# Shaping an antibody interface on a Paracoccaceae antitoxin domain

A helical lysine, with the antibody's CDR-H3 loop gathered around it, is the landmark of this site. It belongs to our target, the antitoxin Xre/MbcA/ParS-like toxin-binding domain-containing protein from Paracoccaceae. Every structure and outcome here is computed, and none rests on a binding measurement.

Target sequence: MDQLIAEIEVYTAARGISPQNLLRKVINAPWGQWQKWKDGTSSPTMIIADKLRDFMVANPAVETPEDAT

Starting antibody Fv: VH: EVQLVESGAEVKKPGASVKVSCKASGYTFTDDGIHWVRQAPGQRLEWMGWIVPQNGVTKYSQKFQDRVTITRDTSASTAYMELSSLRSEDTAIYYCARERDDFDSDDSSLDRFTIYYWGQGTLVTVSS VL: QSALTQPASVSGSPGQSITISCTGTSSLMGKRYSISWFQQHPGKAPKLMLYDVSKRPSGVSSRFSGSKSGNTASLTISGLQAEDEADYYCSSSRRMVGSVFGGGTKLTVL

This is the structural model for those sequences.
Amino acid sequence: MDQLIAEIEVYTAARGISPQNLLRKVINAPWGQWQKWKDGTSSPTMIIADKLRDFMVANPAVETPEDAT
Amino acid sequence: EVQLVESGAEVKKPGASVKVSCKASGYTFTDDGIHWVRQAPGQRLEWMGWIVPQNGVTKYSQKFQDRVTITRDTSASTAYMELSSLRSEDTAIYYCARERDDFDSDDSSLDRFTIYYWGQGTLVTVSS
Amino acid sequence: QSALTQPASVSGSPGQSITISCTGTSSLMGKRYSISWFQQHPGKAPKLMLYDVSKRPSGVSSRFSGSKSGNTASLTISGLQAEDEADYYCSSSRRMVGSVFGGGTKLTVL
Repeated sequence: MDQLIAEIEVYTAARGISPQNLLRKVINAPWGQWQKWKDGTSSPTMIIADKLRDFMVANPAVETPEDAT
Repeated sequence: EVQLVESGAEVKKPGASVKVSCKASGYTFTDDGIHWVRQAPGQRLEWMGWIVPQNGVTKYSQKFQDRVTITRDTSASTAYMELSSLRSEDTAIYYCARERDDFDSDDSSLDRFTIYYWGQGTLVTVSS
Repeated sequence: QSALTQPASVSGSPGQSITISCTGTSSLMGKRYSISWFQQHPGKAPKLMLYDVSKRPSGVSSRFSGSKSGNTASLTISGLQAEDEADYYCSSSRRMVGSVFGGGTKLTVL
């Protein structure tokens, strides 16, 4: 839990988005979901945690050269 | 309903600073970025900069980066834009604005933002 | 410089279709940038009409449509009405880079 929270915070800061934006993008999270995880009043399932990590790996925060078209 | 309410009109002398506030309501303040855009009389819109309220990350337009500071107070759900060393050319309406909260599932959607909600604008007049 | 170029003015009669162009560099018009169109009536804040080239936010009439070809985006207004008379701005926006606005186009409905 705490490790996933930290990973999301680092990733979203580098991307210039909020953690809630990432949760909405990847898992269509309801409003307030991030705050509930931060407060410890809910936690992700292992499937949800894996989905978030897989997305962050597939979409690295470090900008790659984009194809000019 | 998302609302952005800006502070009142200001009259300043050249060389002074101005700080405009933008109080947000109707959503979780830390969820979405706040932008500042100005418009001088009869002129086009100019993007000045932006902040992510969650973590305080900012980006400034190259034109304004030496004079603009964007901050926020999360406990007050308020963003601020301070412009220093004012000149007569800084006479303009200053808007705060918030991004759309929808994220497209397109792979490139994390690279983009869209300004959607606007404050009412704050007239700043710089005159001798 | 890396500005977005719009015609200064366009005009049309009620019921006609008109198109406003917005031309930028290959960078500004690339797929990692959101191309948006804003309508602004005198004394009012801008209103988002289109984003990501062709998407309409809720409450915007289907008379407003958008396209992009090469480095030129276009806003088309069909069935022109008197209330469409306003200034129109395109913008190009990318996260962690910022936003650029075009010079604006005054639409007159004759």

HC and LC denote the antibody's heavy and light chains, numbered sequentially rather than by an antibody scheme. Each design is built on, and compared with, the baseline: the best design so far.

## Design 1

HC p.Leu110Pro replaces a CDR-H3 leucine that rests against target Arg15 and Phe55. When it is introduced, the predicted complex is far weaker. No reliable pose emerges. Proline probably both shortens the hydrophobic reach and constrains the loop.

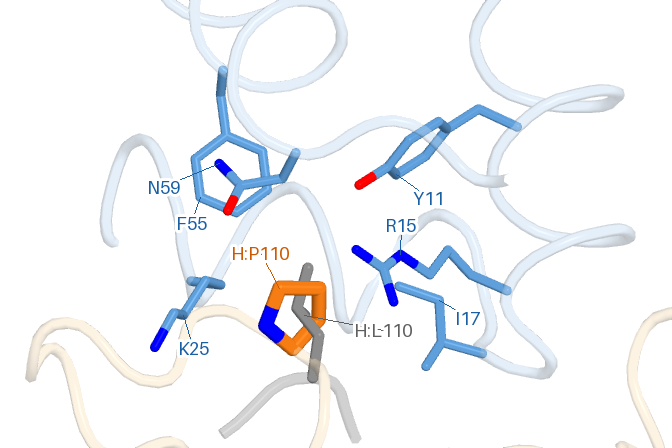
HC p.Leu110Pro near target Arg15 and Phe55, with the old side chain gray, the new one orange and target residues blue. Dashes in these pictures mark polar contacts in a single prediction; the text goes by what most predictions agree on, which may be fewer bonds.

## Design 2

In HC p.Ser105Ile + LC p.Arg32Asn, the CDR-H3 serine grazes target Lys25, and the CDR-L1 arginine forms a salt bridge with target Glu66. The predicted binding call is a loss.

HC Ile105 still only grazes the lysine, LC Asn32 finds no stable partner, and HC Asp101 loses its bridge to target Arg24. The missing charge pairs may explain the decline.

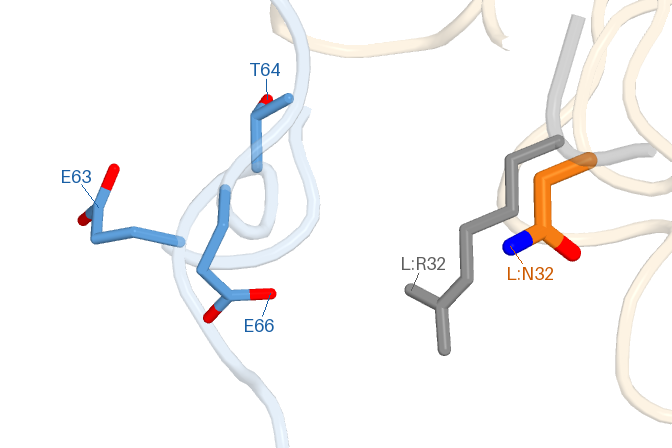
LC p.Arg32Asn near target Glu63, Thr64 and Glu66.

## Design 3

HC p.Val57Thr + LC p.Arg95Pro changes a CDR-H2 valine that brushes target Ala13 and a CDR-L3 arginine that lies against target Gly16 and Ile17, hydrogen-bonding to the glycine's backbone. The pair is predicted to reduce affinity sharply.

The model cannot place this antibody confidently. Proline is the likelier culprit, since it cannot donate that bond, but neither mutation is tested alone.

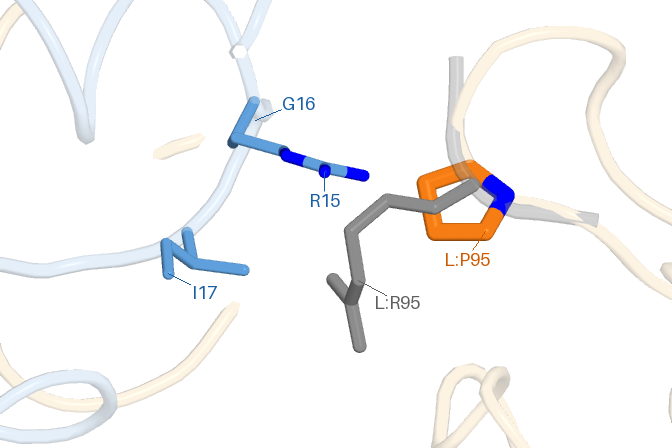
LC p.Arg95Pro laid onto the baseline's pose, near target Arg15, Gly16 and Ile17.

## Design 4

HC p.Leu110Phe returns to the leucine touching target Arg15 and Phe55. The predicted outcome for target engagement is an improvement, and this becomes the baseline.

The ring keeps target Phe55 and reaches Ile17, Leu22 and Lys25. A larger nonpolar side chain apparently fills this patch better, even though HC Asp111 gives up its salt bridge to target Arg15.

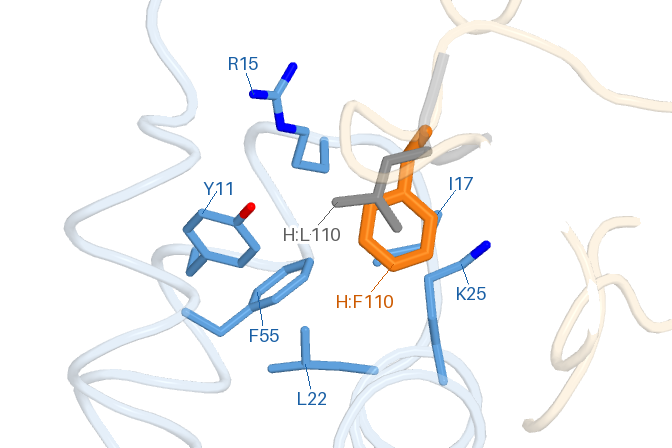
HC p.Leu110Phe among target Ile17, Leu22, Lys25 and Phe55.

## Design 5

HC p.Phe110Asp + LC p.Arg32Tyr replaces that ring along with an arginine that now only skims target Glu66 and Asp67. With both introduced, the complex is predicted to be much weaker.

No dependable pose is found. Burying a carboxylate among nonpolar groups is probably costly, although the tyrosine may contribute.

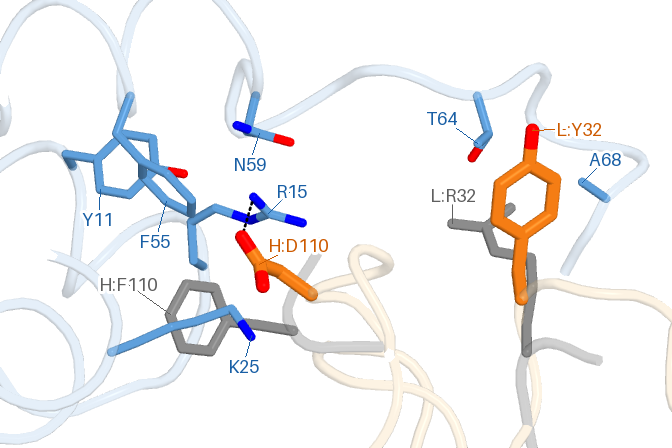
HC p.Phe110Asp + LC p.Arg32Tyr, with target Arg15, Lys25, Phe55 and Thr64.

## Design 6

In HC p.Asp32Glu + LC p.Arg94Tyr, the CDR-H1 aspartate hydrogen-bonds to target Asn21, and the CDR-L3 arginine pairs with target Asp67. The computed binding call is a loss.

Glutamate preserves the hydrogen bond, but tyrosine makes no lasting contact. The bridge from HC Asp101 to target Arg24 also disappears, so lost charge pairing is again a plausible cause.

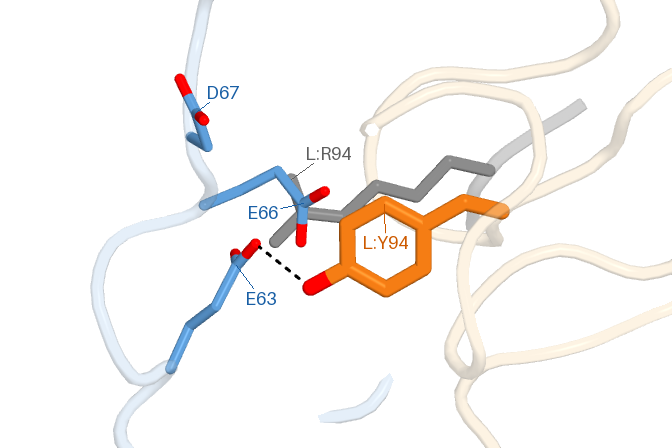
LC p.Arg94Tyr near target Glu63, Glu66 and Asp67.

## Design 7

HC p.Asp32Asn + p.Val52Asn alters the same partner of target Asn21 and a CDR-H2 valine lying against target Gly16. The pair is predicted to enhance affinity, and both mutations enter the baseline.

HC Asn32 keeps only a faint contact with target Asn21, while HC Asn52 hydrogen-bonds to the backbone of target Ile17. An amide suits exposed loop backbone in a way valine cannot, though the credit cannot be divided here. HC Asp102 takes over the bridge to target Arg24.

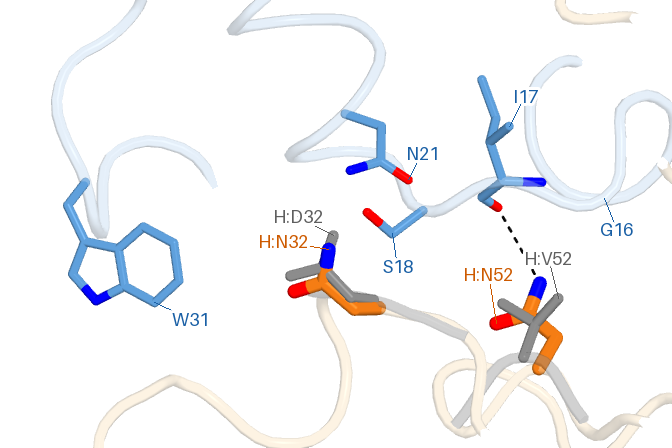
HC p.Asp32Asn + p.Val52Asn, with target Gly16, Ile17, Ser18 and Asn21.

## Design 8

HC p.Ser108Asp + p.Phe110Asp changes two CDR-H3 residues that touch target Phe55; the ring also meets target Arg15, Ile17, Leu22 and Lys25. The modelled outcome for engagement is a large loss.

The pose becomes uncertain. Two negative charges presumably suit this hydrophobic surface poorly, despite the basic residues nearby.

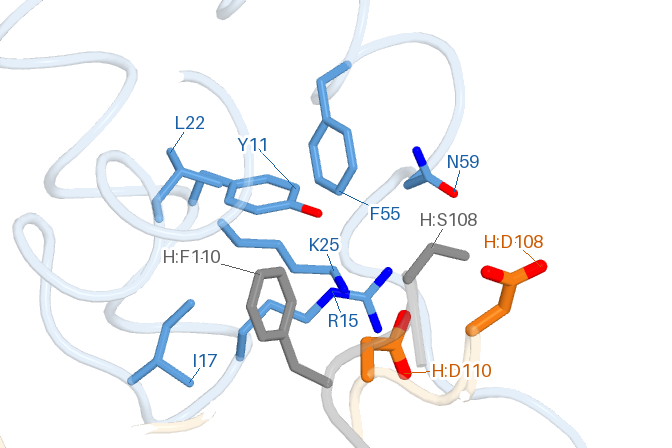
HC p.Ser108Asp + p.Phe110Asp laid onto the baseline's pose, near target Ile17, Leu22 and Phe55.

## Design 9

HC p.Asp101Thr replaces a CDR-H3 aspartate that now just brushes target Asn21 and Trp31. When it is introduced, the predicted complex is weaker.

Threonine settles against target Trp31, but neighboring HC Asp102 loses its bridge to target Arg24. The aspartate may therefore matter indirectly, through loop shape or local charge.

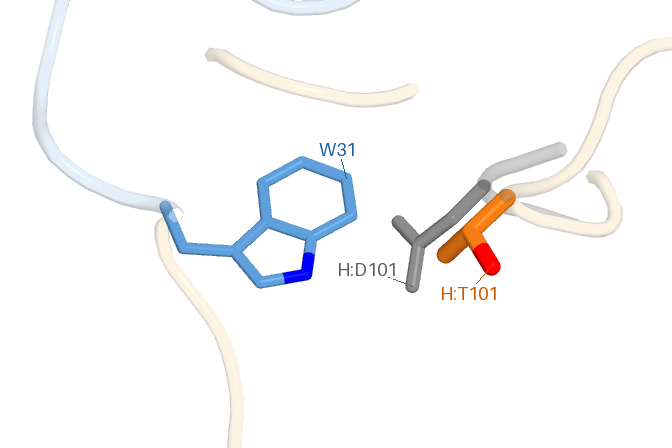
HC p.Asp101Thr beside target Trp31.

## Design 10

In HC p.Ser108Ile + LC p.Tyr33Ile, the serine sits against target Phe55 and the CDR-L1 tyrosine grazes target Glu66. The predicted call for binding is a loss.

HC Ile108 only skims target Phe55 and Asn59, LC Ile33 has no steady partner, and the bridge to target Arg24 is gone. Branching close to the backbone may disturb CDR-H3, but the light-chain mutation could also be responsible.

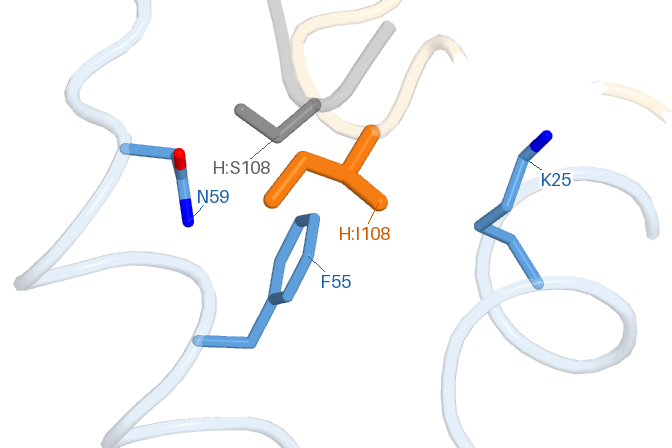
HC p.Ser108Ile near target Lys25, Phe55 and Asn59.

## Design 11

HC p.Phe103Leu + p.Ser105Thr changes a CDR-H3 ring lying on target Ile17 and Asn21 and the serine at the edge of target Lys25. The predicted annotation is affinity-reducing.

Both replacements keep the same partners, so the contacts do not explain this result.

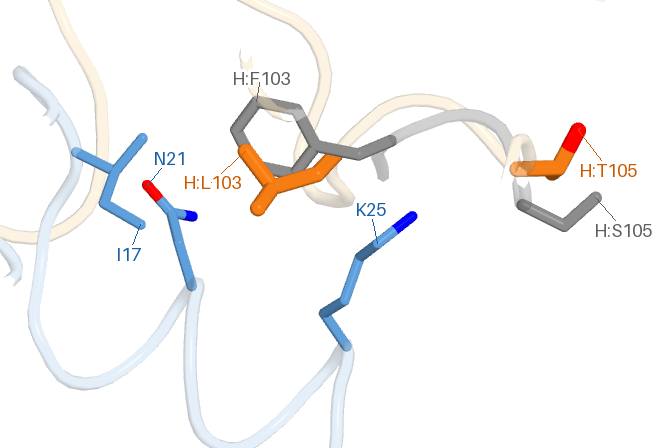
HC p.Phe103Leu + p.Ser105Thr, with target Ile17, Asn21 and Lys25.

## Design 12

HC p.Asp31Leu + p.Ser109Trp alters two residues involved in backbone hydrogen bonds. The CDR-H1 aspartate bonds to target Ser18 and Asn21 and touches Gln20, while the CDR-H3 serine bonds to target Arg15. Predicted engagement of the target falls steeply.

No convincing pose results. Backbone bonds require close approach, which either bulkier, nonpolar side chain might obstruct.

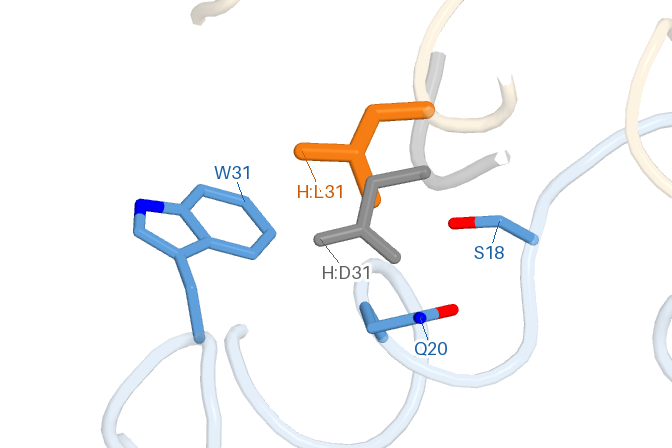
HC p.Asp31Leu near target Ser18, Gln20 and Trp31.

## Design 13

In HC p.Asn32Phe + p.Gln54Tyr, the asparagine lightly touches target Asn21 and the CDR-H2 glutamine rests on target Pro19. With these introduced, the predicted complex is tighter, and both are carried forward.

HC Phe32 lies against target Trp31. HC Tyr54 keeps target Pro19 and adds packing and hydrogen bonds with Glu9 and Trp34. Rings plausibly suit these tryptophan surfaces, and tyrosine's hydroxyl can both donate and accept a bond. Either mutation or both may drive the gain. The bridge to target Arg24 returns to HC Asp101.

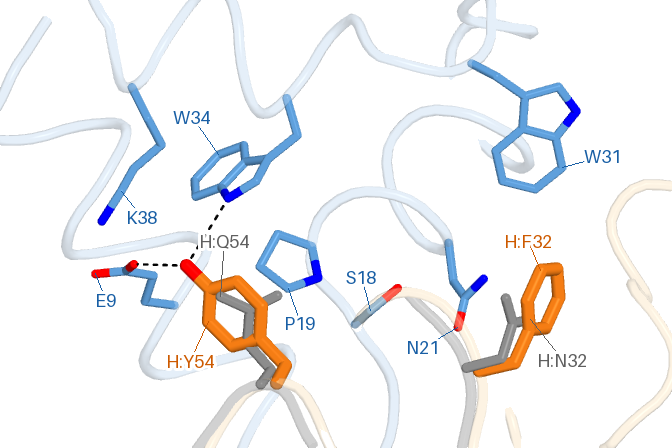
HC p.Asn32Phe + p.Gln54Tyr, with target Glu9, Pro19, Trp31 and Trp34.

## Design 14

HC p.Phe110Asp, this time alone, replaces the ring set among target Arg15, Ile17, Leu22, Lys25 and Phe55. The computed binding call is a large loss.

Aspartate merely grazes target Arg15 and Lys25, and a restored bridge from HC Asp111 to target Arg15 does not compensate. Lost nonpolar packing is the likely cause, and this mutation could by itself account for Designs 5 and 8.

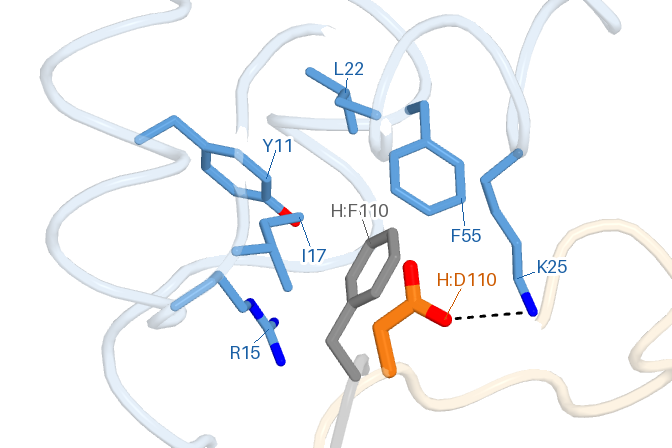
HC p.Phe110Asp among target Arg15, Ile17, Leu22, Lys25 and Phe55.

## Design 15

HC p.Ser108Leu + LC p.Arg32Gln changes the serine against target Phe55 and an arginine now only brushing target Thr64. The pair is predicted to be roughly affinity-neutral, so the baseline stays.

Leucine retains the contact with target Phe55, glutamine has no stable partner, and HC Asp102 gains a bridge to target Lys25. Both positions seem to allow some variation in this baseline, unless opposing effects cancel.

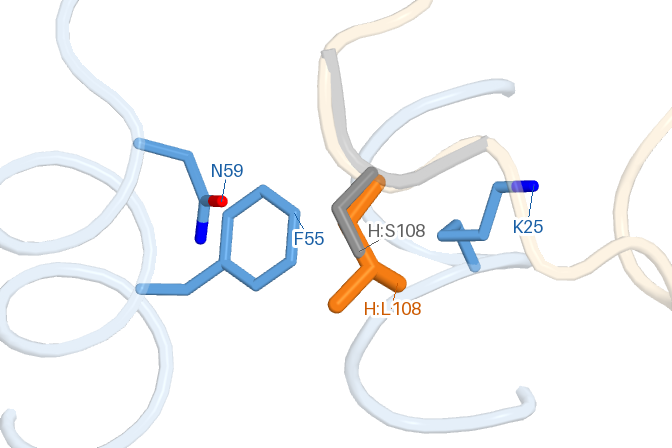
HC p.Ser108Leu near target Lys25, Phe55 and Asn59.

## Design 16

HC p.Phe110Leu + LC p.Met96Gly restores the original leucine at the target's Phe55 patch and removes a CDR-L3 side chain covering target Arg15 and Gly16. The predicted outcome for engagement is a loss.

Leucine touches target Tyr11, Arg15, Lys25 and Phe55 but misses Ile17 and Leu22, and glycine makes no steady contact. Poorer filling fits Design 4, although losing methionine may add to the cost.

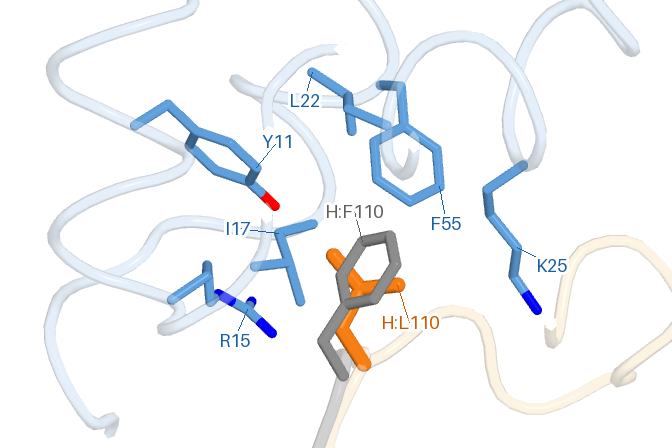
HC p.Phe110Leu among target Tyr11, Ile17, Leu22 and Phe55.

## Design 17

In HC p.Tyr54Arg + p.Phe103Gln, the tyrosine engages target Glu9, Pro19 and Trp34, and the phenylalanine now leans on target Arg24. When both are replaced, the modelled complex is far weaker.

No trustworthy pose remains. Arginine could in principle pair with target Glu9, but that probably cannot offset the removal of two packed rings.

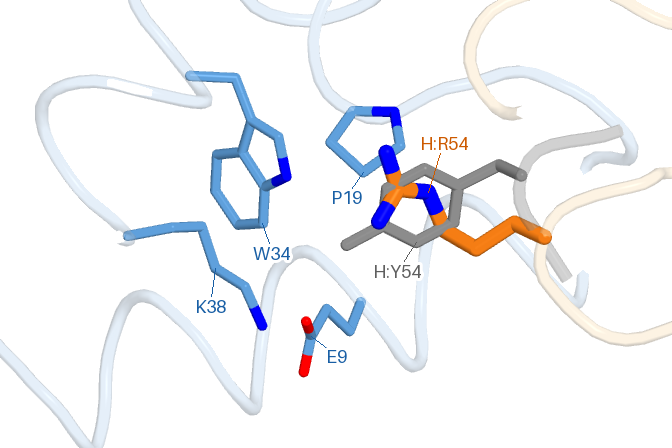
HC p.Tyr54Arg near target Glu9, Pro19, Trp34 and Lys38.

## Design 18

HC p.Thr30Tyr enlarges a CDR-H1 residue that grazes target Ser18. The predicted binding call is essentially no change, and the mutation is not kept.

Tyrosine hydrogen-bonds to target Gln35. At the rim of an interface, such a bond may do little more than replace one to water.

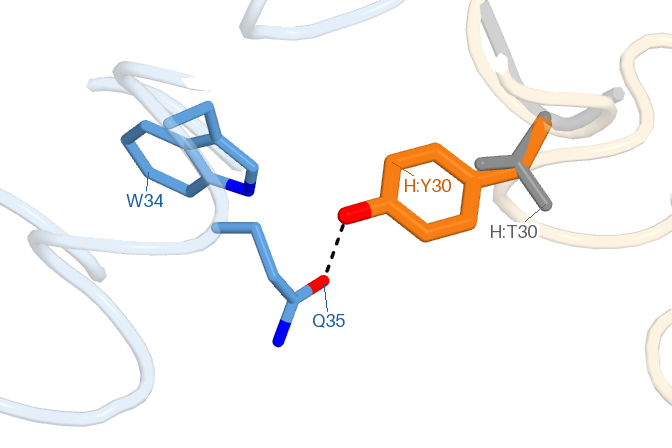
HC p.Thr30Tyr near target Trp34 and Gln35.

## What this target wants from a binder

The best design overall is Design 13, which differs from the start by HC p.Asp32Phe + p.Val52Asn + p.Gln54Tyr + p.Leu110Phe. Its interface is modelled with confidence, and its predicted binding is far better than the starting antibody's.

Final antibody Fv: VH: EVQLVESGAEVKKPGASVKVSCKASGYTFTDFGIHWVRQAPGQRLEWMGWINPYNGVTKYSQKFQDRVTITRDTSASTAYMELSSLRSEDTAIYYCARERDDFDSDDSSFDRFTIYYWGQGTLVTVSS VL: QSALTQPASVSGSPGQSITISCTGTSSLMGKRYSISWFQQHPGKAPKLMLYDVSKRPSGVSSRFSGSKSGNTASLTISGLQAEDEADYYCSSSRRMVGSVFGGGTKLTVL

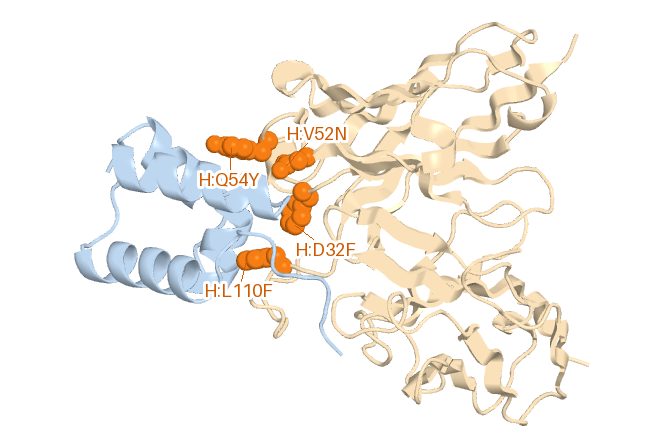
The whole final complex, with the target pale blue, the antibody pale orange and side chains that differ from the start as orange spheres.

Most clearly, the predictions favor a large hydrophobic ring at HC 110, against target Ile17, Leu22 and Phe55. They also favor phenylalanine at HC 32 against target Trp31, tyrosine at HC 54 reaching target Glu9 and Trp34, and an amide at HC 52 for the backbone of target Ile17, although these three arrive only in paired mutations.

Around those anchors, the models favor keeping HC Asp101 and Asp102 near target Arg24 and Lys25. Paired mutations also suggest retaining the ring of HC Phe103, the compact polar HC Asp31 and Ser109, and LC Arg95 and Met96 over target Gly16.

The predictions argue against aspartate or proline at HC 110 and, less directly, against proline at LC 95 or changes that cost the salt bridge to target Arg24. An extra hydrogen bond at the rim, as from HC 30, brings no evident predicted benefit.